Client: The target is a BON domain-containing protein from Burkholderiaceae: MKPLVKRLAIGLSATFLFAGQSAMTFAQTPASTPHASRAEARKANHILEHNVLIALEKEKLDVVDVRVIAKHGDVGLDGEVPNSTDIDKAATIAGQVPGVNSVKNYLTVYEEGGH
The starting design is a 94-residue minibinder: DLFAFFSREEIRREFVRILKRLRIYFKFEGQFELARRIRRIIRQMDSIPSRAEFRYFFRQVQRIFDEIDDDLDDDEVERLSEQLQRIYAAFLAQ

A model of the two together, with the target as the first chain:
Amino acid sequence: MKPLVKRLAIGLSATFLFAGQSAMTFAQTPASTPHASRAEARKANHILEHNVLIALEKEKLDVVDVRVIAKHGDVGLDGEVPNSTDIDKAATIAGQVPGVNSVKNYLTVYEEGGH
Amino acid sequence: DLFAFFSREEIRREFVRILKRLRIYFKFEGQFELARRIRRIIRQMDSIPSRAEFRYFFRQVQRIFDEIDDDLDDDEVERLSEQLQRIYAAFLAQ
Repeated sequence: MKPLVKRLAIGLSATFLFAGQSAMTFAQTPASTPHASRAEARKANHILEHNVLIALEKEKLDVVDVRVIAKHGDVGLDGEVPNSTDIDKAATIAGQVPGVNSVKNYLTVYEEGGH
Repeated sequence: DLFAFFSREEIRREFVRILKRLRIYFKFEGQFELARRIRRIIRQMDSIPSRAEFRYFFRQVQRIFDEIDDDLDDDEVERLSEQLQRIYAAFLAQ
């Protein structure tokens, strides 16, 4: 059983601990290495997720029900698209975004007008 | 807390949005059974739940978190867990 799961069951005390740890981490972690810190890696992942979604929109894909996750350059696509041809097109476009190393494609086609 | 300003419908939508994020996370990590259980909860939240229904759904999400593989990277799960806790507290406060 994970500590995070126990924190969820108990309440919001984890938020308090992170605020304190962030202050301590700020004091203790000068940018002395070429590797990104956890916070920088998380921000980079979210920027990549956003850039993938933008790239799909620029190619005129309907992304209303598309979700993107990125983790260290590995991207996952989930959700629904209106046309079966858009499934592979979305993965191809995502793979062309700078910083994307791989794409896991979980997209499916909408059931008859459902969202 | 930003959720204190949300209407009940906005709280429902945010709860669902976070569950959808958790679902793709589980699929991405190969936890497909957990992803299916999240989808089932999402499908039951098409309308604003009663307090009892929301408590039940939140308890089901807690059980899903209990089943997460210990070797998963917890940073995303921790953030989503904290957001769900704040949303649940905001809903109960109304």
Where do they meet?

Consultant: All structures and binding effects here are computed predictions rather than laboratory measurements. The binder's helix 1 lies across the target's strands, around R67, I69, K71 and D78. Its helices 3 and 4 reach the target's N-terminal region, and helix 4 also meets target R42.

Client: What does K27→N/E78→I do to the binder?

Consultant: It underperforms the starting design in silico. N27 keeps K27's backbone hydrogen bond and packing with target Y106, but the salt bridge to target D78 passes to binder R23 as the pose shifts. In helix 4, I78 loses E78's contact with target L4. Either edit could be responsible.

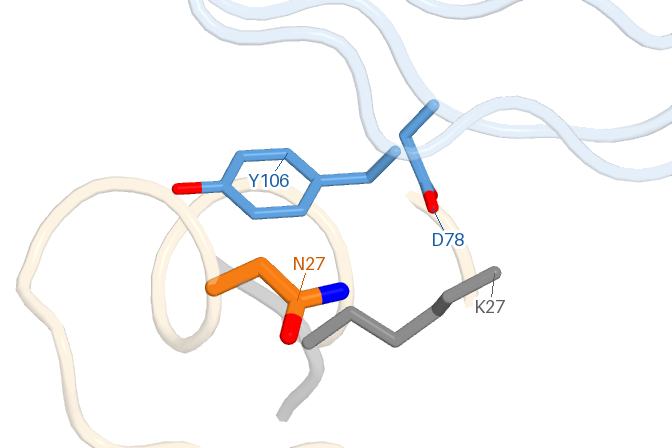
K27→N beside target D78 and Y106, with the old side chain gray, the new one orange and target residues blue. These views use one predicted model apiece and draw its polar contacts as dashes; the discussion ignores those that don't recur across predictions.

Client: And F28→Y, in helix 1?

Consultant: Computed binding goes down sharply. F28 rests against target I69, K71, D74, V75, G76 and K104, whereas the tyrosine variant yields no reliable pose. The snug site may have no room for a hydroxyl.

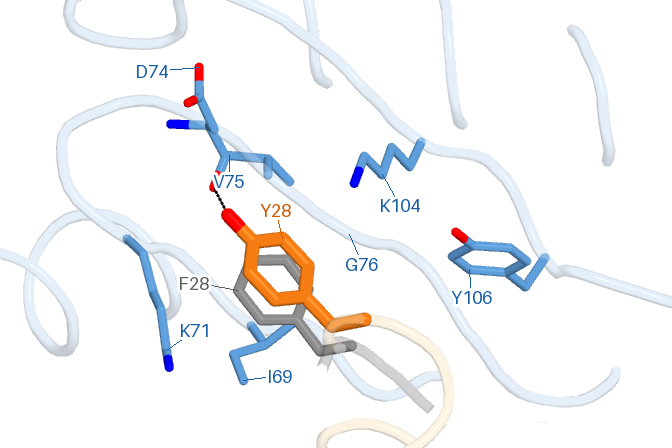
F28→Y among target I69, K71, G76 and K104.

Client: How does R23→K fare?

Consultant: It outperforms the starting design in silico and becomes the current lead. R23, in helix 1, only grazes target D78, while K23 forms a salt bridge with it in a shifted pose. The shorter side chain may place its charge more suitably.

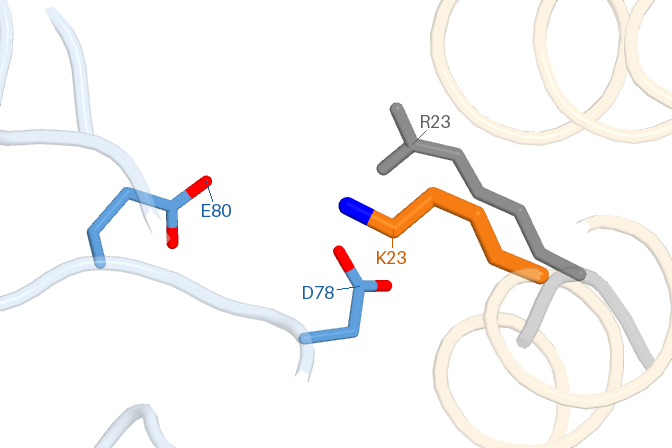
R23→K near target D78 and E80.

Client: What about the binder's E78→D?

Consultant: Computed binding is about level with the current lead, so E78 stays. The shorter acid loses a salt bridge to target R7, which suggests that pairing contributes little.

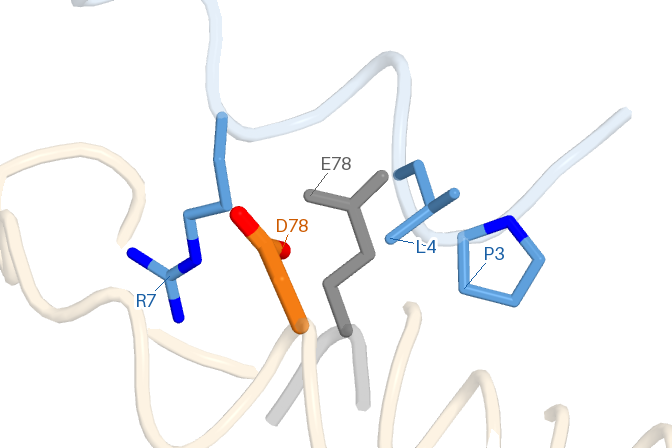
E78→D near target L4 and R7.

Client: What comes of Q62→E/E76→D?

Consultant: Computed binding goes up, and both edits join the current lead. In helix 3, E62 loses Q62's faint contact with target M1. In helix 4, E76 only brushes target H46, whereas D76 pairs with target K71, which binder E29 releases. The shifted pose also brings binder F32 against target Y106 and gives F28 a backbone hydrogen bond to target K104. The new salt bridge may help, but neither edit is tested alone.

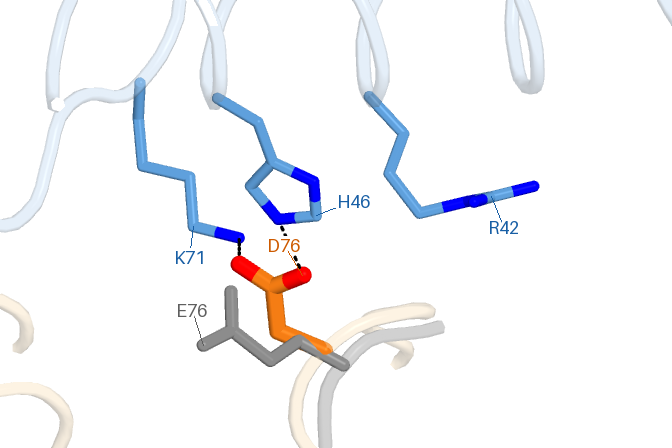
E76→D near target R42, H46 and K71, with the old binder laid onto the new pose.

Client: And R21→D/L92→M?

Consultant: The variant matches the current lead in silico and is not kept. R21, in helix 1, has a salt bridge to target E49 and a hydrogen bond to the backbone of target V68. D21 pairs with target R67 instead, and binder K20 no longer sits near that like charge, which may offset the loss. Position 92 stays clear of the target.

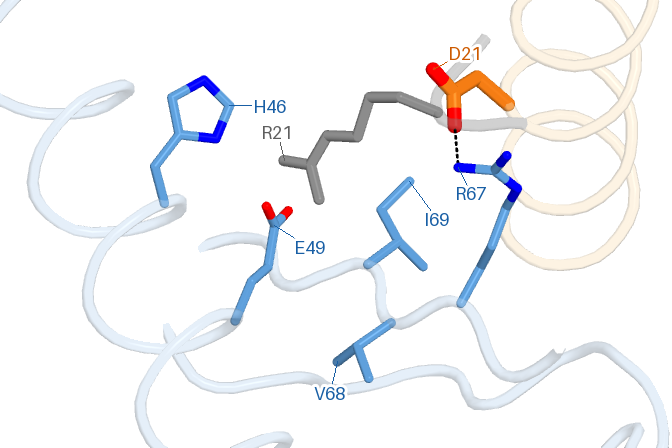
R21→D near target E49, R67 and V68.

Client: What happens with D73→F/D75→W?

Consultant: Computed binding hardly moves, so neither is adopted. Loop position 73 has no stable contact either way. In helix 4, D75's salt bridges to target R38 and R42 give way to tryptophan packing against R42. Binder E29 also regains target K71, so the changes may balance.

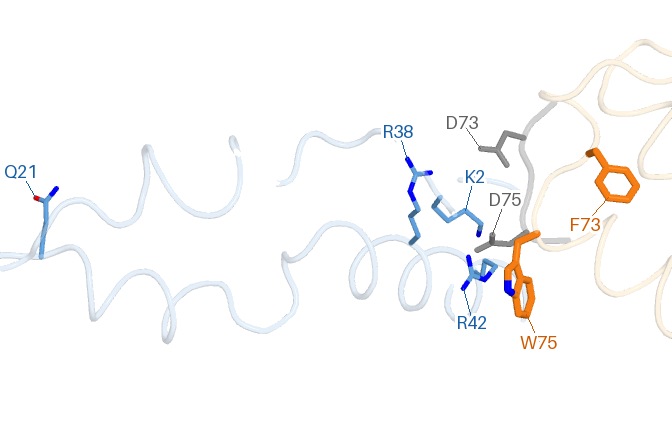
D73→F/D75→W, with target R38 and R42.

Client: How about F28→L?

Consultant: It underperforms the current lead in silico by a wide margin. F28's packing across the target's strands is replaced by no dependable pose at all. Leucine is hydrophobic too, so together with tyrosine this suggests the site needs phenylalanine's flat, wholly nonpolar ring.

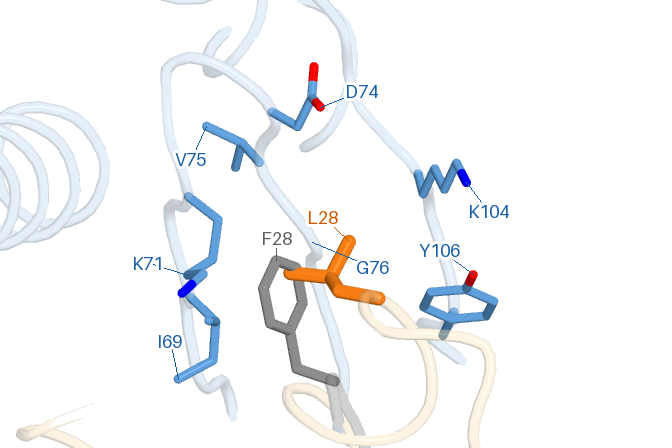
F28→L among target I69, K71, G76 and K104.

Client: What does K20→Q/F65→T give?

Consultant: No real change in computed binding, and the current lead stands. K20, in helix 1, packs against target R67 despite their like charges. Q20 removes the repulsion but also most of the contact, perhaps an even trade. Position 65, in helix 3, has no lasting contact before or after.

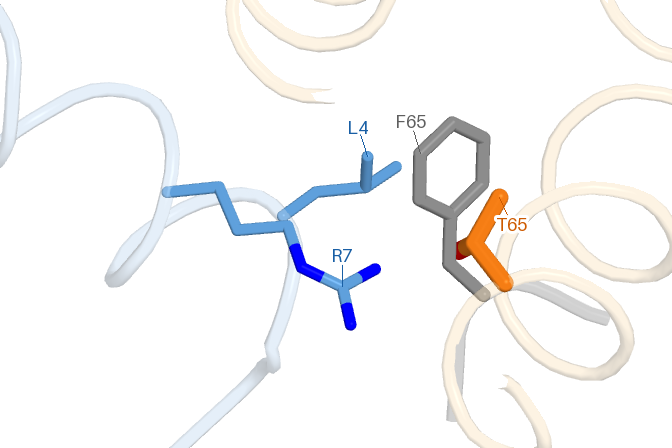
F65→T near target L4 and R7, with the old binder laid onto the new pose.

Client: And F65→Y?

Consultant: It ties with the current lead in silico, so F65 remains. Neither ring holds onto the target, and a new salt bridge from binder D70 to target K2 brings no evident gain.

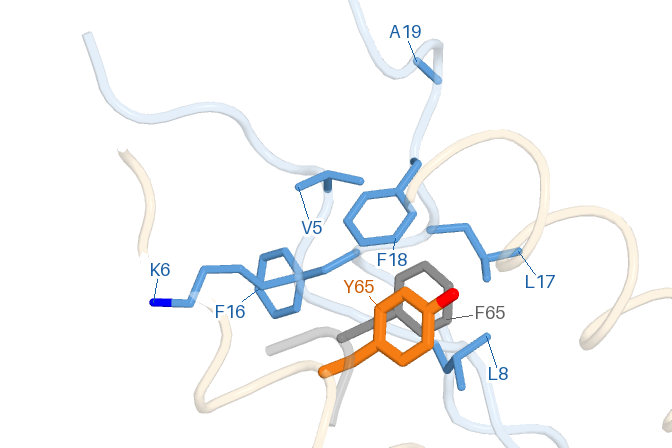
F65→Y with target V5, K6 and L8.

Client: What is the effect of I24→A/S81→G?

Consultant: This variant outperforms the current lead in silico and replaces it. I24, in helix 1, packs against target R67, V68, I69, L77 and D78; alanine keeps R67, I69 and D78. In helix 4, G81 skims target L8, where serine had no regular contact.

As the pose shifts, binder K20 pairs with target D65, E29 pairs with target K71, and R21 meets target I69. Binder K27 loses its packing on target D78 and backbone bond to target Y106, and F28 its packing on target K104. A smaller residue may let helix 1 settle better, though the edits cannot be separated.

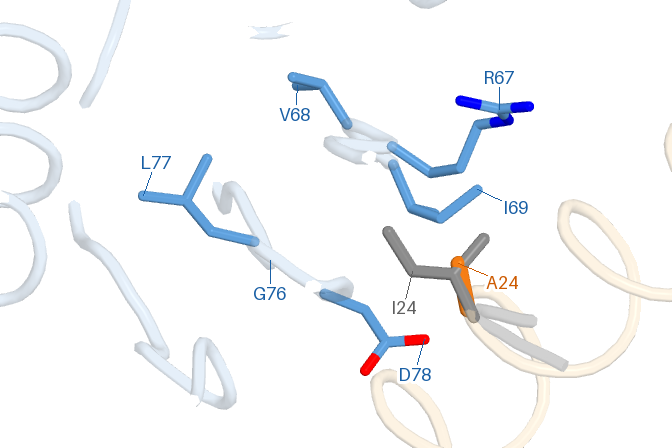
I24→A facing target R67, I69 and D78.

Client: What about F58→Y?

Consultant: Computed binding holds steady, and the edit is dropped. Neither residue at this helix 3 position engages the target.

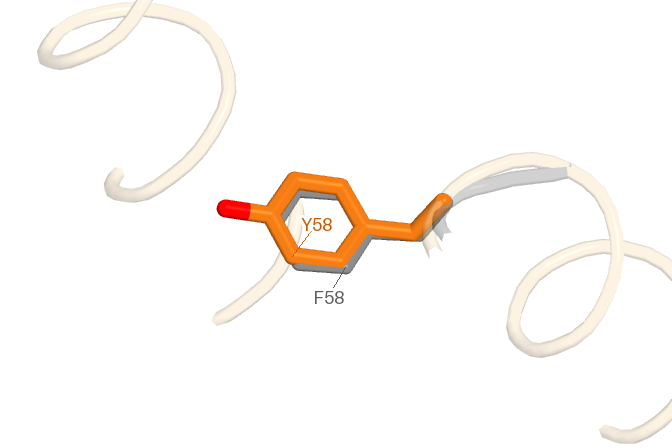
F58→Y, with the old binder laid onto the new pose and no target residue close enough to draw.

Client: And R39→I, in helix 2?

Consultant: It performs much like the current lead in silico and is left out. R39's glancing contacts with target E80 and E111 disappear. Binder K20 also loses its bridge to target D65, while K27 regains packing on target D78.

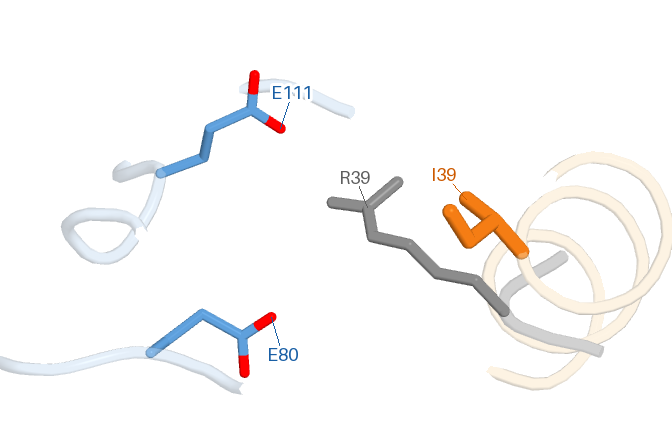
R39→I near target E80 and E111.

Client: How does K23→F/D70→Q turn out?

Consultant: Computed binding goes down, so the current lead stays. F23 packs against target D78 but cannot form lysine's salt bridge. The shifted pose also breaks the bridges from binder K20 and E29 to target D65 and K71. Loop position 70 has no consistent contact either way, so I suspect F23, without proof.

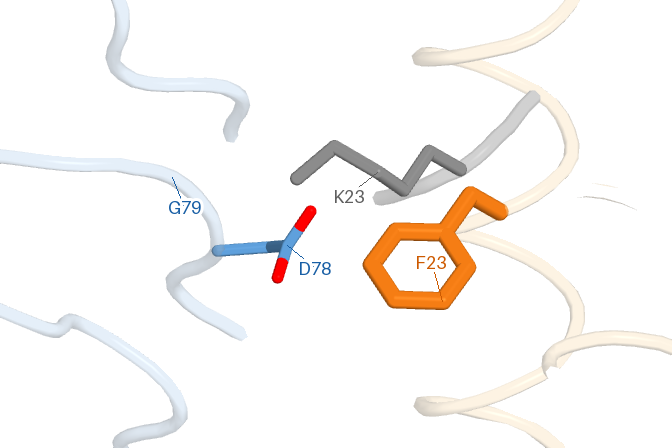
K23→F beside target D78 and G79.

Client: What of E62→Q/I68→V?

Consultant: Computed binding is essentially unchanged, and neither is retained. Neither helix 3 position 62 nor loop position 68 grips the target, before or after. Since restoring Q62 costs nothing apparent, the earlier gain more likely came from D76.

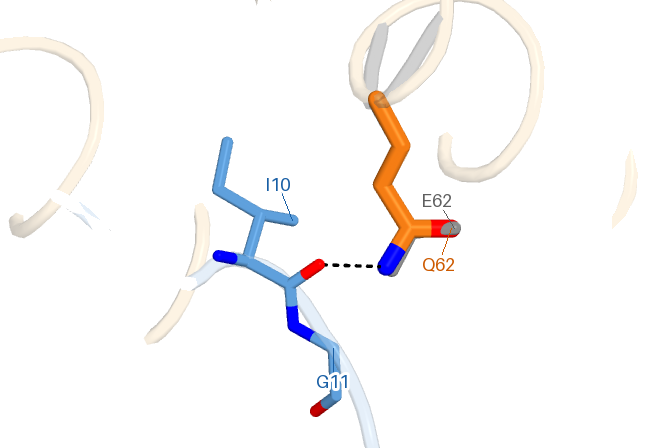
E62→Q near target I10 and G11, with the old binder laid onto the new pose.

Client: And R21→H/E62→W?

Consultant: The pair underperforms the current lead in silico and is discarded. R21 engages target E49, V68 and I69, whereas H21 only brushes target R67 and I69. W62 makes a faint new contact with target V5. Binder Y25 loses target I69 and K71, and D76 takes K71 over from E29. Unlike aspartate, histidine finds no replacement salt bridge, a plausible cause, though W62 may contribute.

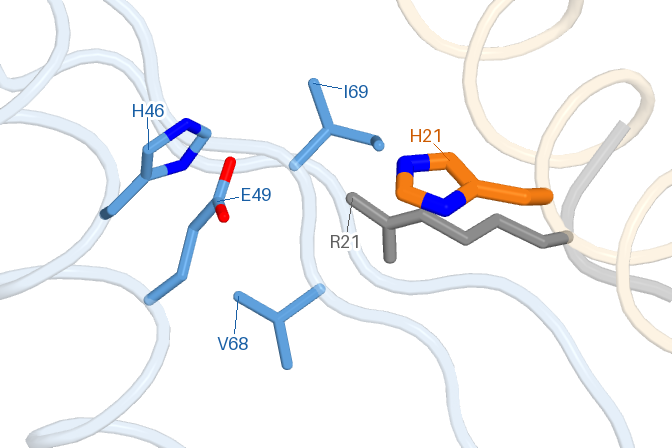
R21→H near target E49, V68 and I69.

Client: What does E78→M do?

Consultant: It is on a par with the current lead in silico and is not adopted. Binder E78 has no stable contact by now, while M78 packs against target R7 and L8. That may be offset by binder K23 nearing the like charge of target R67, and R21 leaving target I69.

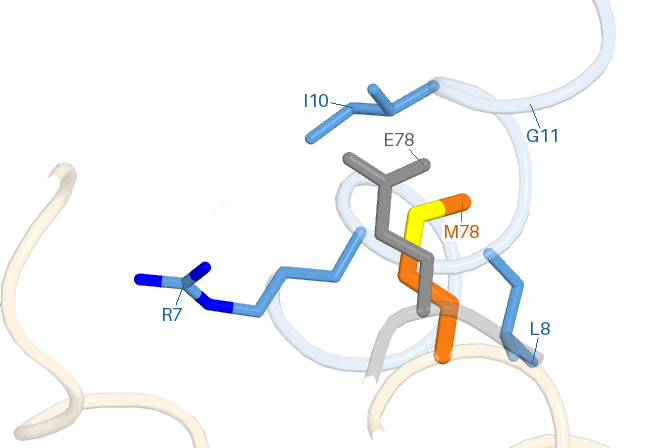
E78→M beside target R7 and L8.

Client: Which design is best overall?

Consultant: The one carrying R23→K/I24→A/Q62→E/E76→D/S81→G. It far outperforms the starting design in silico, with a confidently predicted interface. Its sequence is: DLFAFFSREEIRREFVRILKRLKAYFKFEGQFELARRIRRIIRQMDSIPSRAEFRYFFRQVERIFDEIDDDLDDDDVERLGEQLQRIYAAFLAQ

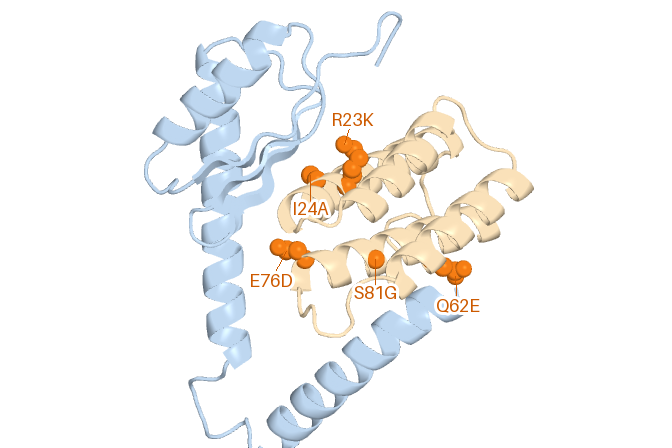
The final complex, with the target pale blue, the binder pale orange and side chains that differ from the start as orange spheres.

Client: So what does this target want from a binder?

Consultant: The predictions favor helix 1 lying across the target's strands, with phenylalanine at binder position 28 against target I69, K71 and G76. They favor lysine at 23 for target D78 and, from paired edits, a small residue at 24 and aspartate at 76, which ends up by target R42 and H46. Binder K27 also pairs with target D78, while Y25 and F32 pack against target I69 and Y106. Position 21 appears to need a salt bridge, from arginine to target E49 or aspartate to target R67.

They argue most strongly against tyrosine or leucine at 28, and more tentatively against H21, F23 and N27, each seen only alongside another edit. Extra contacts with the target's N-terminal region bring no clear predicted benefit.